Designing a nanobody against a bacterial OB-fold protein

The target is a bacterial nucleic acid binding OB-fold protein of the tRNA/helicase type, possibly one domain of a larger chain. Its site combines an arginine-rich helical stretch with nearby loops and a strand. All structures and binding outcomes here are computed predictions, not measurements.

Target sequence: MRSYSRWLLAAVLWVLASVAWAHHGWSAYDNQNELTLTGTVVSAVFEWPHAEVVIDTGEKQWRVVLAPPSRTRARGLLPEWVTEGATVTVVGYPHRVDEVELRAERIIVGDEAIELR

Starting nanobody: EVQLVESGGGLVQPGGSLRLSCAASGFTISGYDMAWFRQAPGKEREFVAESFEGVPADYGASVVGRFTMSRDDSKNTVYLQMNSLRAEDTAVYYCAATEFDTDDTDFEYWGQGTLVTVSS

This is the structural model for those sequences.
Amino acid sequence: MRSYSRWLLAAVLWVLASVAWAHHGWSAYDNQNELTLTGTVVSAVFEWPHAEVVIDTGEKQWRVVLAPPSRTRARGLLPEWVTEGATVTVVGYPHRVDEVELRAERIIVGDEAIELR
Amino acid sequence: EVQLVESGGGLVQPGGSLRLSCAASGFTISGYDMAWFRQAPGKEREFVAESFEGVPADYGASVVGRFTMSRDDSKNTVYLQMNSLRAEDTAVYYCAATEFDTDDTDFEYWGQGTLVTVSS
Repeated sequence: MRSYSRWLLAAVLWVLASVAWAHHGWSAYDNQNELTLTGTVVSAVFEWPHAEVVIDTGEKQWRVVLAPPSRTRARGLLPEWVTEGATVTVVGYPHRVDEVELRAERIIVGDEAIELR
Repeated sequence: EVQLVESGGGLVQPGGSLRLSCAASGFTISGYDMAWFRQAPGKEREFVAESFEGVPADYGASVVGRFTMSRDDSKNTVYLQMNSLRAEDTAVYYCAATEFDTDDTDFEYWGQGTLVTVSS
């Protein structure tokens, strides 16, 4: 019986943290640290909740979060442009906690710049 | 005041069909990512479908081929046509909308939901 108060406190903290994230979708990313990364596509997935592309920049692999699949395609990014081996440049913000995750506001393939935000 | 109001839920037999509507007010659905989610008792909320203006809708794996999402911008309304219904489709169905790219199921606006029950 003595653990009830710790369980209640944990539940309250979890709820507050969830509400904070729900109100600021891009807030998980450091908007004071815009990065431009050029790399070779390792893989791409167009599945809910976001299209994702893994790119190899030579130093490390980045998991690049794009817009939701329908929005990413609507903005003009065709899945066939980001197949393995393609060179892309992404502009975006690194995740505050996950050191290999970046959320892109723009992806550039050849001469085509695709705005994702 | 922004509102999304779902309607069209009800009781239907397995194999049957049902059409849900979501009427939006306080904003114009053009330019918004519109989505349907569902939640069965005791389960996490599940993605069903999303539509952005001008492109084909995307669907969750459990409903692809059976459900069709559509938009009617002149009525500021989205629809979910549900065919070949199964018992596992029983849930409260929610309409959601966002103008901005958000994480996961973090949509700006949510309806109150409409109950769909698939039972013999």

Numbering runs sequentially along each chain rather than by an antibody scheme. In the starting model, the binder's framework residues Phe37 and Phe47 rest against target Trp48. CDR2 lies along target Ser70, Arg73 and Ala74, CDR1 pairs with target Arg71, and CDR3 reaches target Trp26, His50 and Arg103. Each variant is built on the current lead, initially this design, and compared with it.

The first variant combines Glu50Asp and Asp58Tyr in CDR2. Both original residues hydrogen-bond to target Ser70, and Asp58 forms a salt bridge with target Arg73. The predicted verdict is detrimental. No reliable pose emerges, but shortening one acid and removing the other may weaken the hold on the helix.

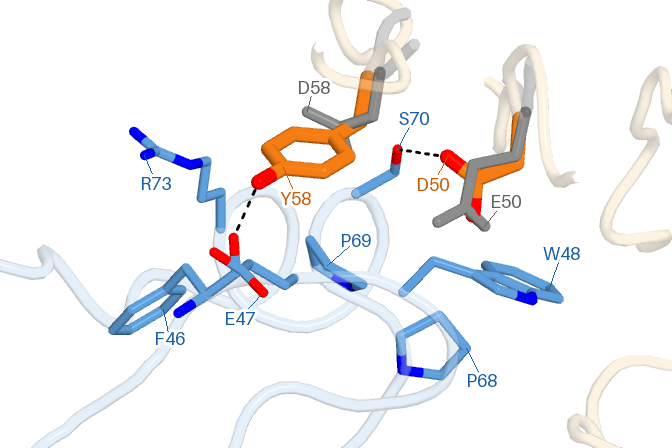
Asp58Tyr and Glu50Asp near target Trp48, Ser70 and Arg73, with old side chains gray, new ones orange and target residues blue. These views use one predicted model apiece and draw its polar contacts as dashes; the discussion ignores those that don't recur across predictions.

Pro56Leu in CDR2 comes with Asp103Arg, Asp104Glu and Asp106Tyr in CDR3. Binder Asp103 forms a salt bridge with target Arg103, while the others only graze the target. Predicted affinity seems unchanged. This is surprising for a charge reversal, and the placement is too uncertain to explain it.

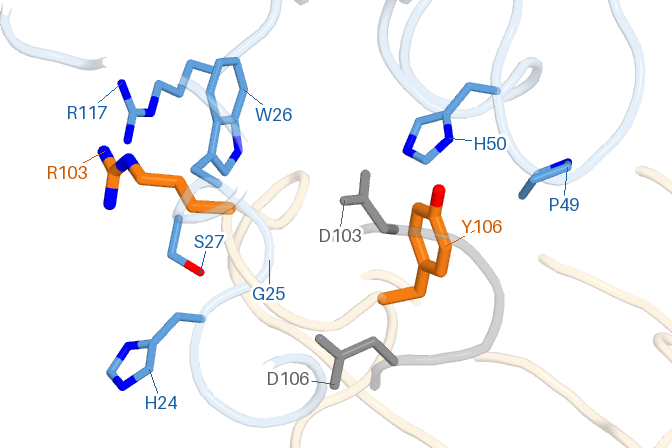
Asp103Arg and Asp106Tyr overlaid on the earlier pose, near target His24, Trp26 and Arg117.

Asp58Ser and Asp106Gly replace the partner of target Arg73 and an acid that brushes target His24. The variant is predicted to bind worse, and its pose is unresolved. Losing the charge at position 58 is a plausible cause, though it is not tested alone.

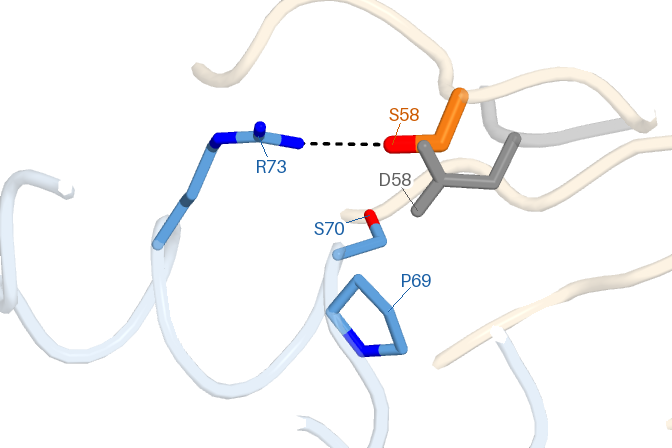
Asp58Ser beside target Pro69, Ser70 and Arg73.

Thr105Asp changes a CDR3 residue with no lasting target contact. The calculation judges it detrimental in this background. No dependable pose is available to show why.

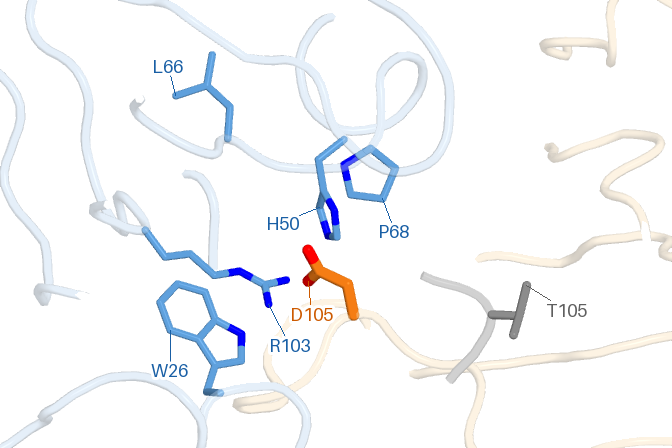
Thr105Asp overlaid on the earlier pose, near target Trp26, His50 and Arg103.

The next variant carries Asp33Leu, Phe52Leu, Asp103Glu and Asp106Asn. Binder Asp33 and Asp103 pair with target Arg71 and Arg103, respectively, Phe52 lies against target Ala74, and Asp106 is peripheral. Computed affinity appears lower. With four substitutions and no clear pose, the cause remains open.

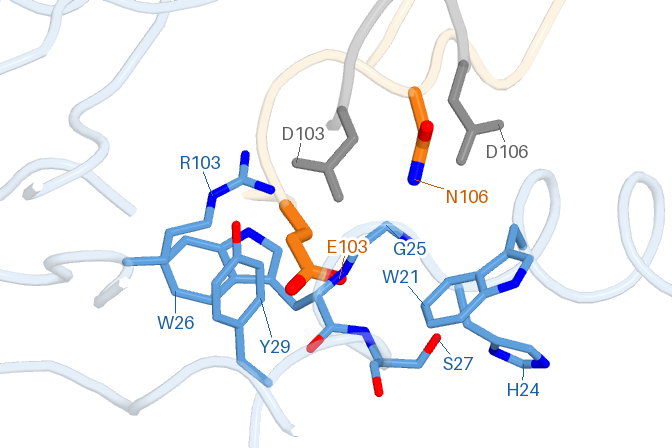
Asp103Glu and Asp106Asn overlaid on the earlier pose, near target His24, Trp26 and Arg103.

Phe100Tyr and Phe107Tyr add hydroxyls to CDR3 rings that skim target Arg71 and Trp48, respectively. The variant probably binds worse, according to the model. Its placement is uncertain, so contacts offer no explanation.

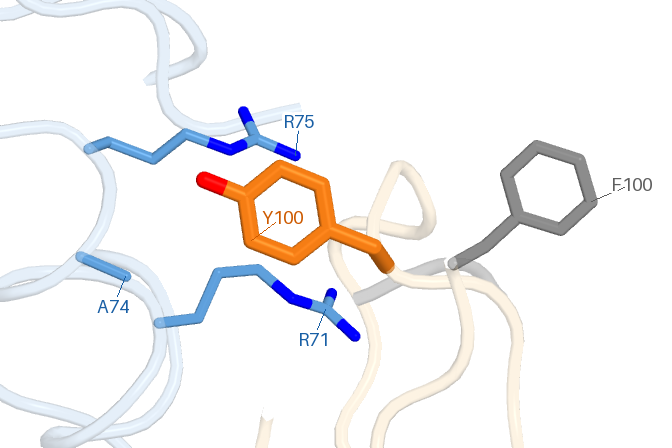
Phe100Tyr overlaid on the earlier pose, near target Arg71, Ala74 and Arg75.

Glu99Trp replaces a CDR3 acid in slight contact with target Arg71. The prediction is unfavorable, with no settled pose. A bulky neutral ring may suit this positive neighborhood less well than a carboxylate.

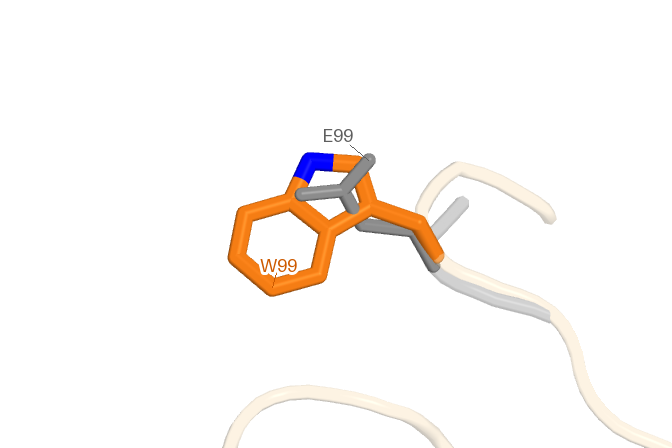
Glu99Trp overlaid on the earlier pose, with no target residue close enough to draw.

Glu53Asp and Pro56His both lie in CDR2, where Glu53 has no stable contact and Pro56 grazes target Ser70. Predicted affinity is much higher, and this variant becomes the current lead. Asp53 now rests on target Ala74, and His56 on target Ser70 and Arg73. Binder Phe52 and Glu99 also engage target Arg71, while Val55 leaves target Ala74. A closer fit along the helix likely explains the gain, which belongs to the pair.

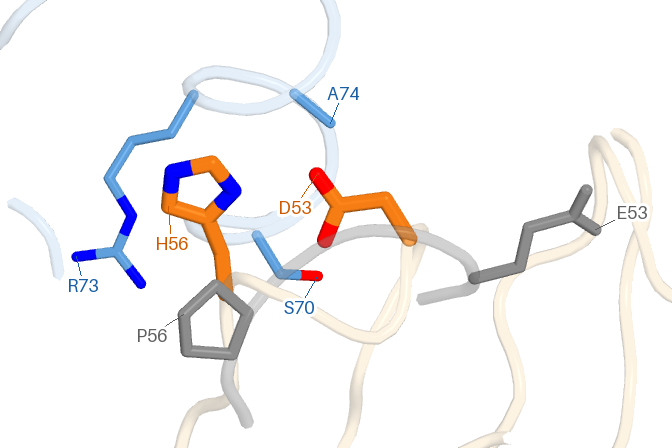
Pro56His and Glu53Asp against target Ser70, Arg73 and Ala74.

Phe100Lys changes a residue at the fringe of target Arg71. The variant is expected to bind about equally, so the lead stays. The pose shifts, but lysine remains just as marginal, suggesting that the ring contributes little.

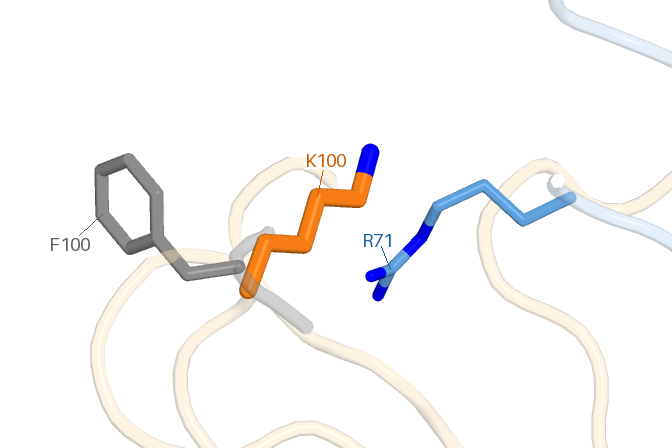
Phe100Lys near target Arg71.

Ser51Asn and Phe52Leu are combined with Thr98Arg and Asp101Gly. Binder Ser51 and Thr98 touch the helix lightly, and Phe52 covers target Ser70, Arg71 and Ala74. Asp101 hydrogen-bonds to target Trp26 and His50 and pairs with target Arg103. The computed verdict is strongly detrimental. In a shifted pose, Leu52 keeps its packing, Arg98 approaches the like-charged target Arg71, and Gly101 loses the aspartate's network. That loss is a likely contributor, though not an isolated one.

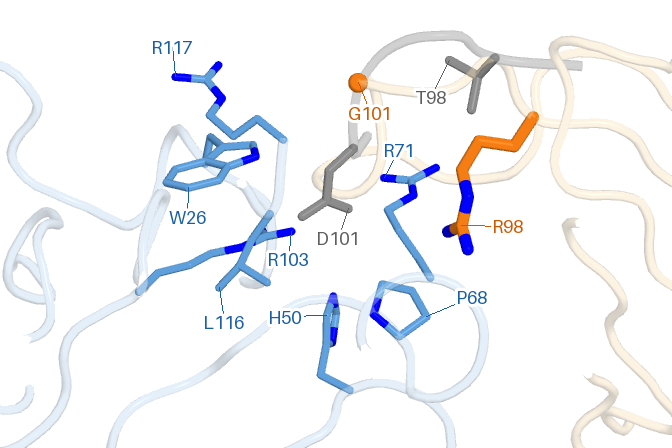
Asp101Gly and Thr98Arg among target Trp26, His50, Arg71 and Arg103.

Ala57Pro alters a CDR2 residue that brushes target Ser70 and Arg73. Modelled affinity seems the same, and the lead is retained. Pro57 gains a backbone hydrogen bond to target Arg73, but binder Asp33 loses its salt bridge to target Arg71, so the changes may cancel.

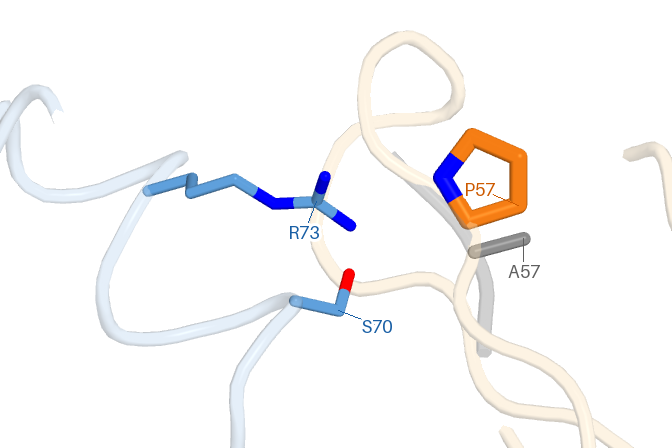
Ala57Pro beside target Ser70 and Arg73.

Another variant joins Thr28Ser, His56Phe, Phe100Lys and Asp103Trp. Binder Thr28 makes no stable contact and Phe100 very little, whereas His56 lies against target Ser70 and Arg73, and Asp103 touches target His24 and hydrogen-bonds to target Gly25. It is predicted to bind worse. Trp103 packs against target Trp26, Tyr93 and Arg103, but the pose moves, Phe56 retains only target Arg73, and binder Asp58 loses its polar bonds to the helix. The added aromatic contact apparently fails to compensate.

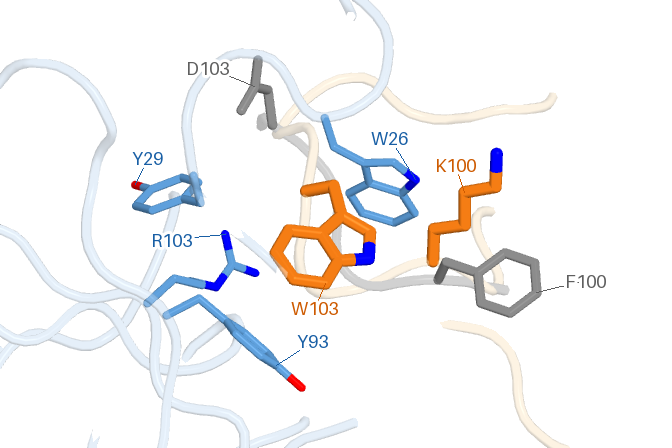
Asp103Trp and Phe100Lys, with the old binder overlaid on the new pose, near target Trp26, Tyr93 and Arg103.

Gly54Ser in CDR2 and Thr105Asp in CDR3 change residues with no persistent target contact. The prediction is strongly detrimental. No trustworthy pose results, and this pair alone cannot show which substitution matters.

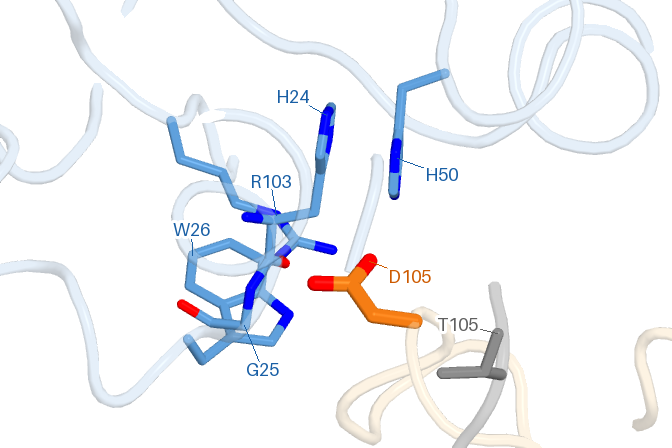
Thr105Asp overlaid on the earlier pose, near target Gly25, Trp26 and Arg103.

Gly54Ser is then made by itself. Predicted affinity is much lower, again without a clear pose, so this substitution suffices to account for the preceding loss. Glycine permits backbone angles that other residues disfavor, and the CDR2 turn may need them.

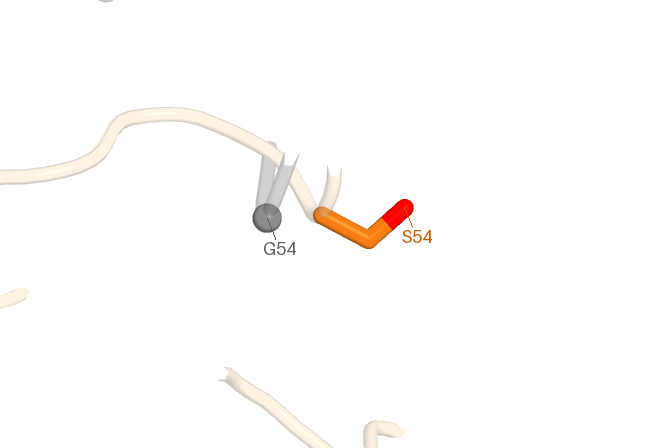
Gly54Ser overlaid on the earlier pose, with no target residue close enough to draw.

Ala57Val revisits the residue skimming target Ser70 and Arg73. The model suggests about equal binding, and the lead stands. Valine only grazes target Arg73, consistent with a tolerant edge position.

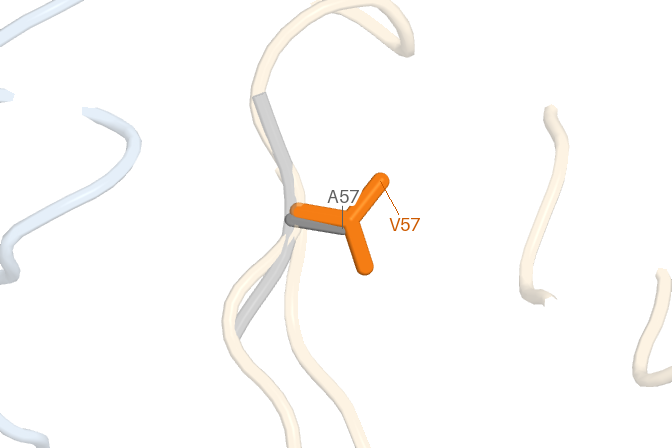
Ala57Val, with no target residue close enough to draw.

Phe52Ile replaces the ring covering target Ser70, Arg71 and Ala74. The computed effect is inconsequential, and it is not adopted. Isoleucine still packs against target Arg71 and Ala74, so hydrophobic bulk may matter more than aromaticity.

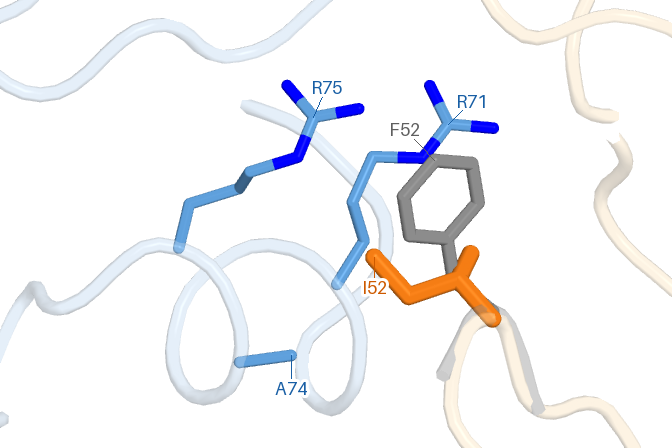
Phe52Ile, with the old binder overlaid on the new pose, near target Arg71, Ala74 and Arg75.

Ala57Pro, Thr98Lys, Phe100Lys and Thr105Asp are made together. Binder Ala57 lightly touches target Ser70 and Arg73, Thr98 and Phe100 graze target Arg71, and Thr105 has no stable partner. Predicted affinity is much higher, making this the current lead. The pose shifts, Asp105 forms a salt bridge with target Arg103, and binder His56 gains a backbone hydrogen bond to target Ser70. Lys98 sits near target Arg71 despite their like charges, and binder Asp33 loses its bridge to that arginine.

The new salt bridge may help, but no single substitution earns the credit. Ala57Pro and Phe100Lys are each neutral alone, and Thr105Asp is unfavorable in the starting design, so their effects appear to depend on context.

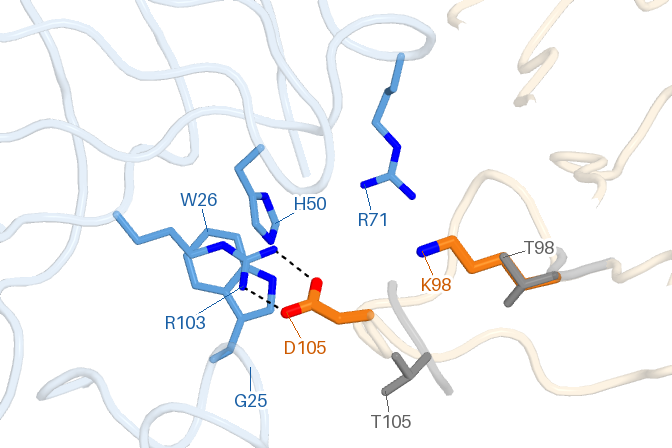
Thr105Asp and Thr98Lys, with the old binder overlaid on the new pose, near target Trp26, Arg71 and Arg103.

Thr102Ser removes a methyl group from a CDR3 residue that brushes target Arg71. The variant is predicted to bind better and becomes the current lead. Serine has no lasting contact itself, but binder Lys100 gains a backbone hydrogen bond to target Arg71, and binder Asp103 packs against target Trp26 and bonds to it backbone to backbone. The smaller residue may let the loop settle more closely.

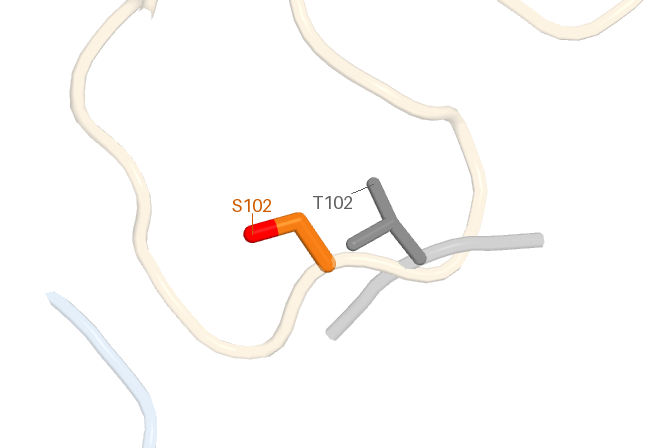
Thr102Ser, with no target residue close enough to draw.

Asp33Ser, Phe52Ala, Pro57Met and Asp106Asn follow. Binder Phe52 covers target Ser70, Arg71 and Ala74, while the other three make little or no contact. The predicted verdict is strongly detrimental. Ala52 no longer reaches target Ala74, and binder Asp103 loses its backbone bond to target Trp26. Lost bulk at position 52 is a reasonable suspect, although the substitutions are not separated.

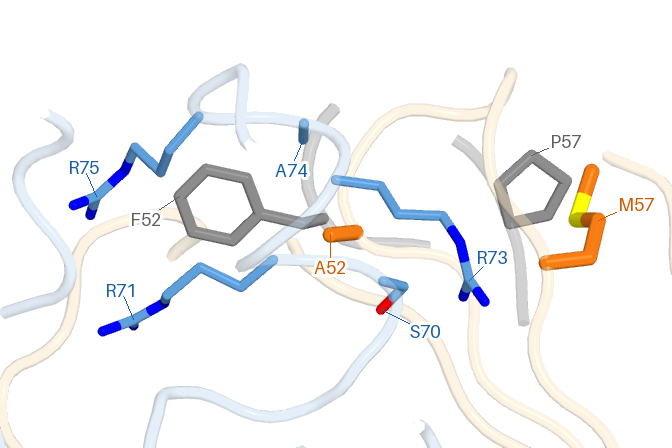
Phe52Ala and Pro57Met along target Ser70, Arg71, Arg73 and Ala74.

The best design overall carries Glu53Asp, Pro56His, Ala57Pro, Thr98Lys, Phe100Lys, Thr102Ser and Thr105Asp. It is predicted to bind far better than the start, with a confidently modelled interface.

Final nanobody: EVQLVESGGGLVQPGGSLRLSCAASGFTISGYDMAWFRQAPGKEREFVAESFDGVHPDYGASVVGRFTMSRDDSKNTVYLQMNSLRAEDTAVYYCAAKEKDSDDDDFEYWGQGTLVTVSS

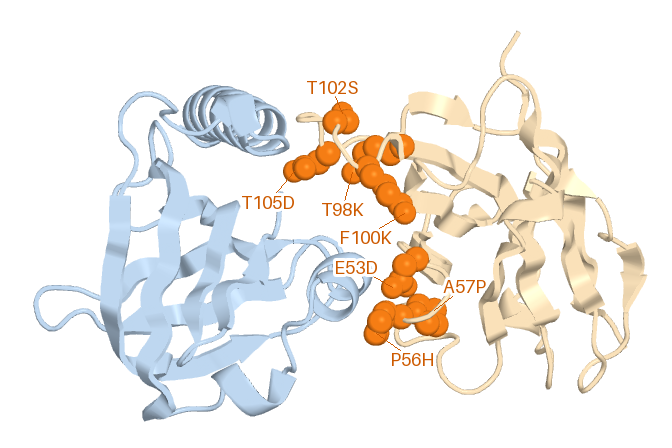
The final complex, with the target pale blue, the binder pale orange and side chains that differ from the start as orange spheres.

Against the target's helix, the predictions favor a close-fitting CDR2: a sizeable hydrophobic residue at 52, Asp53 paired with His56, and Asp58 against target Pro69 and Ser70. Position 57 tolerates alanine, valine or proline. Beside target Trp48, the final model has the binder's aromatic Phe37 and Phe47 and a hydrogen bond from Glu50.

In CDR3, they favor a small serine at 102 and, in the final pose, acids facing the target's arginines, with Asp103 at target Arg117 and Trp26, and Asp105 at target Arg103 and Gly25. The lysines at 98 and 100 are compatible with this pose but have no demonstrated benefit of their own. The predictions argue most clearly against replacing Gly54 with serine, and also against tryptophan at 99. With less certainty, since the evidence comes from combined substitutions, they disfavor shrinking position 52 to alanine or removing the acids at 58 and 101.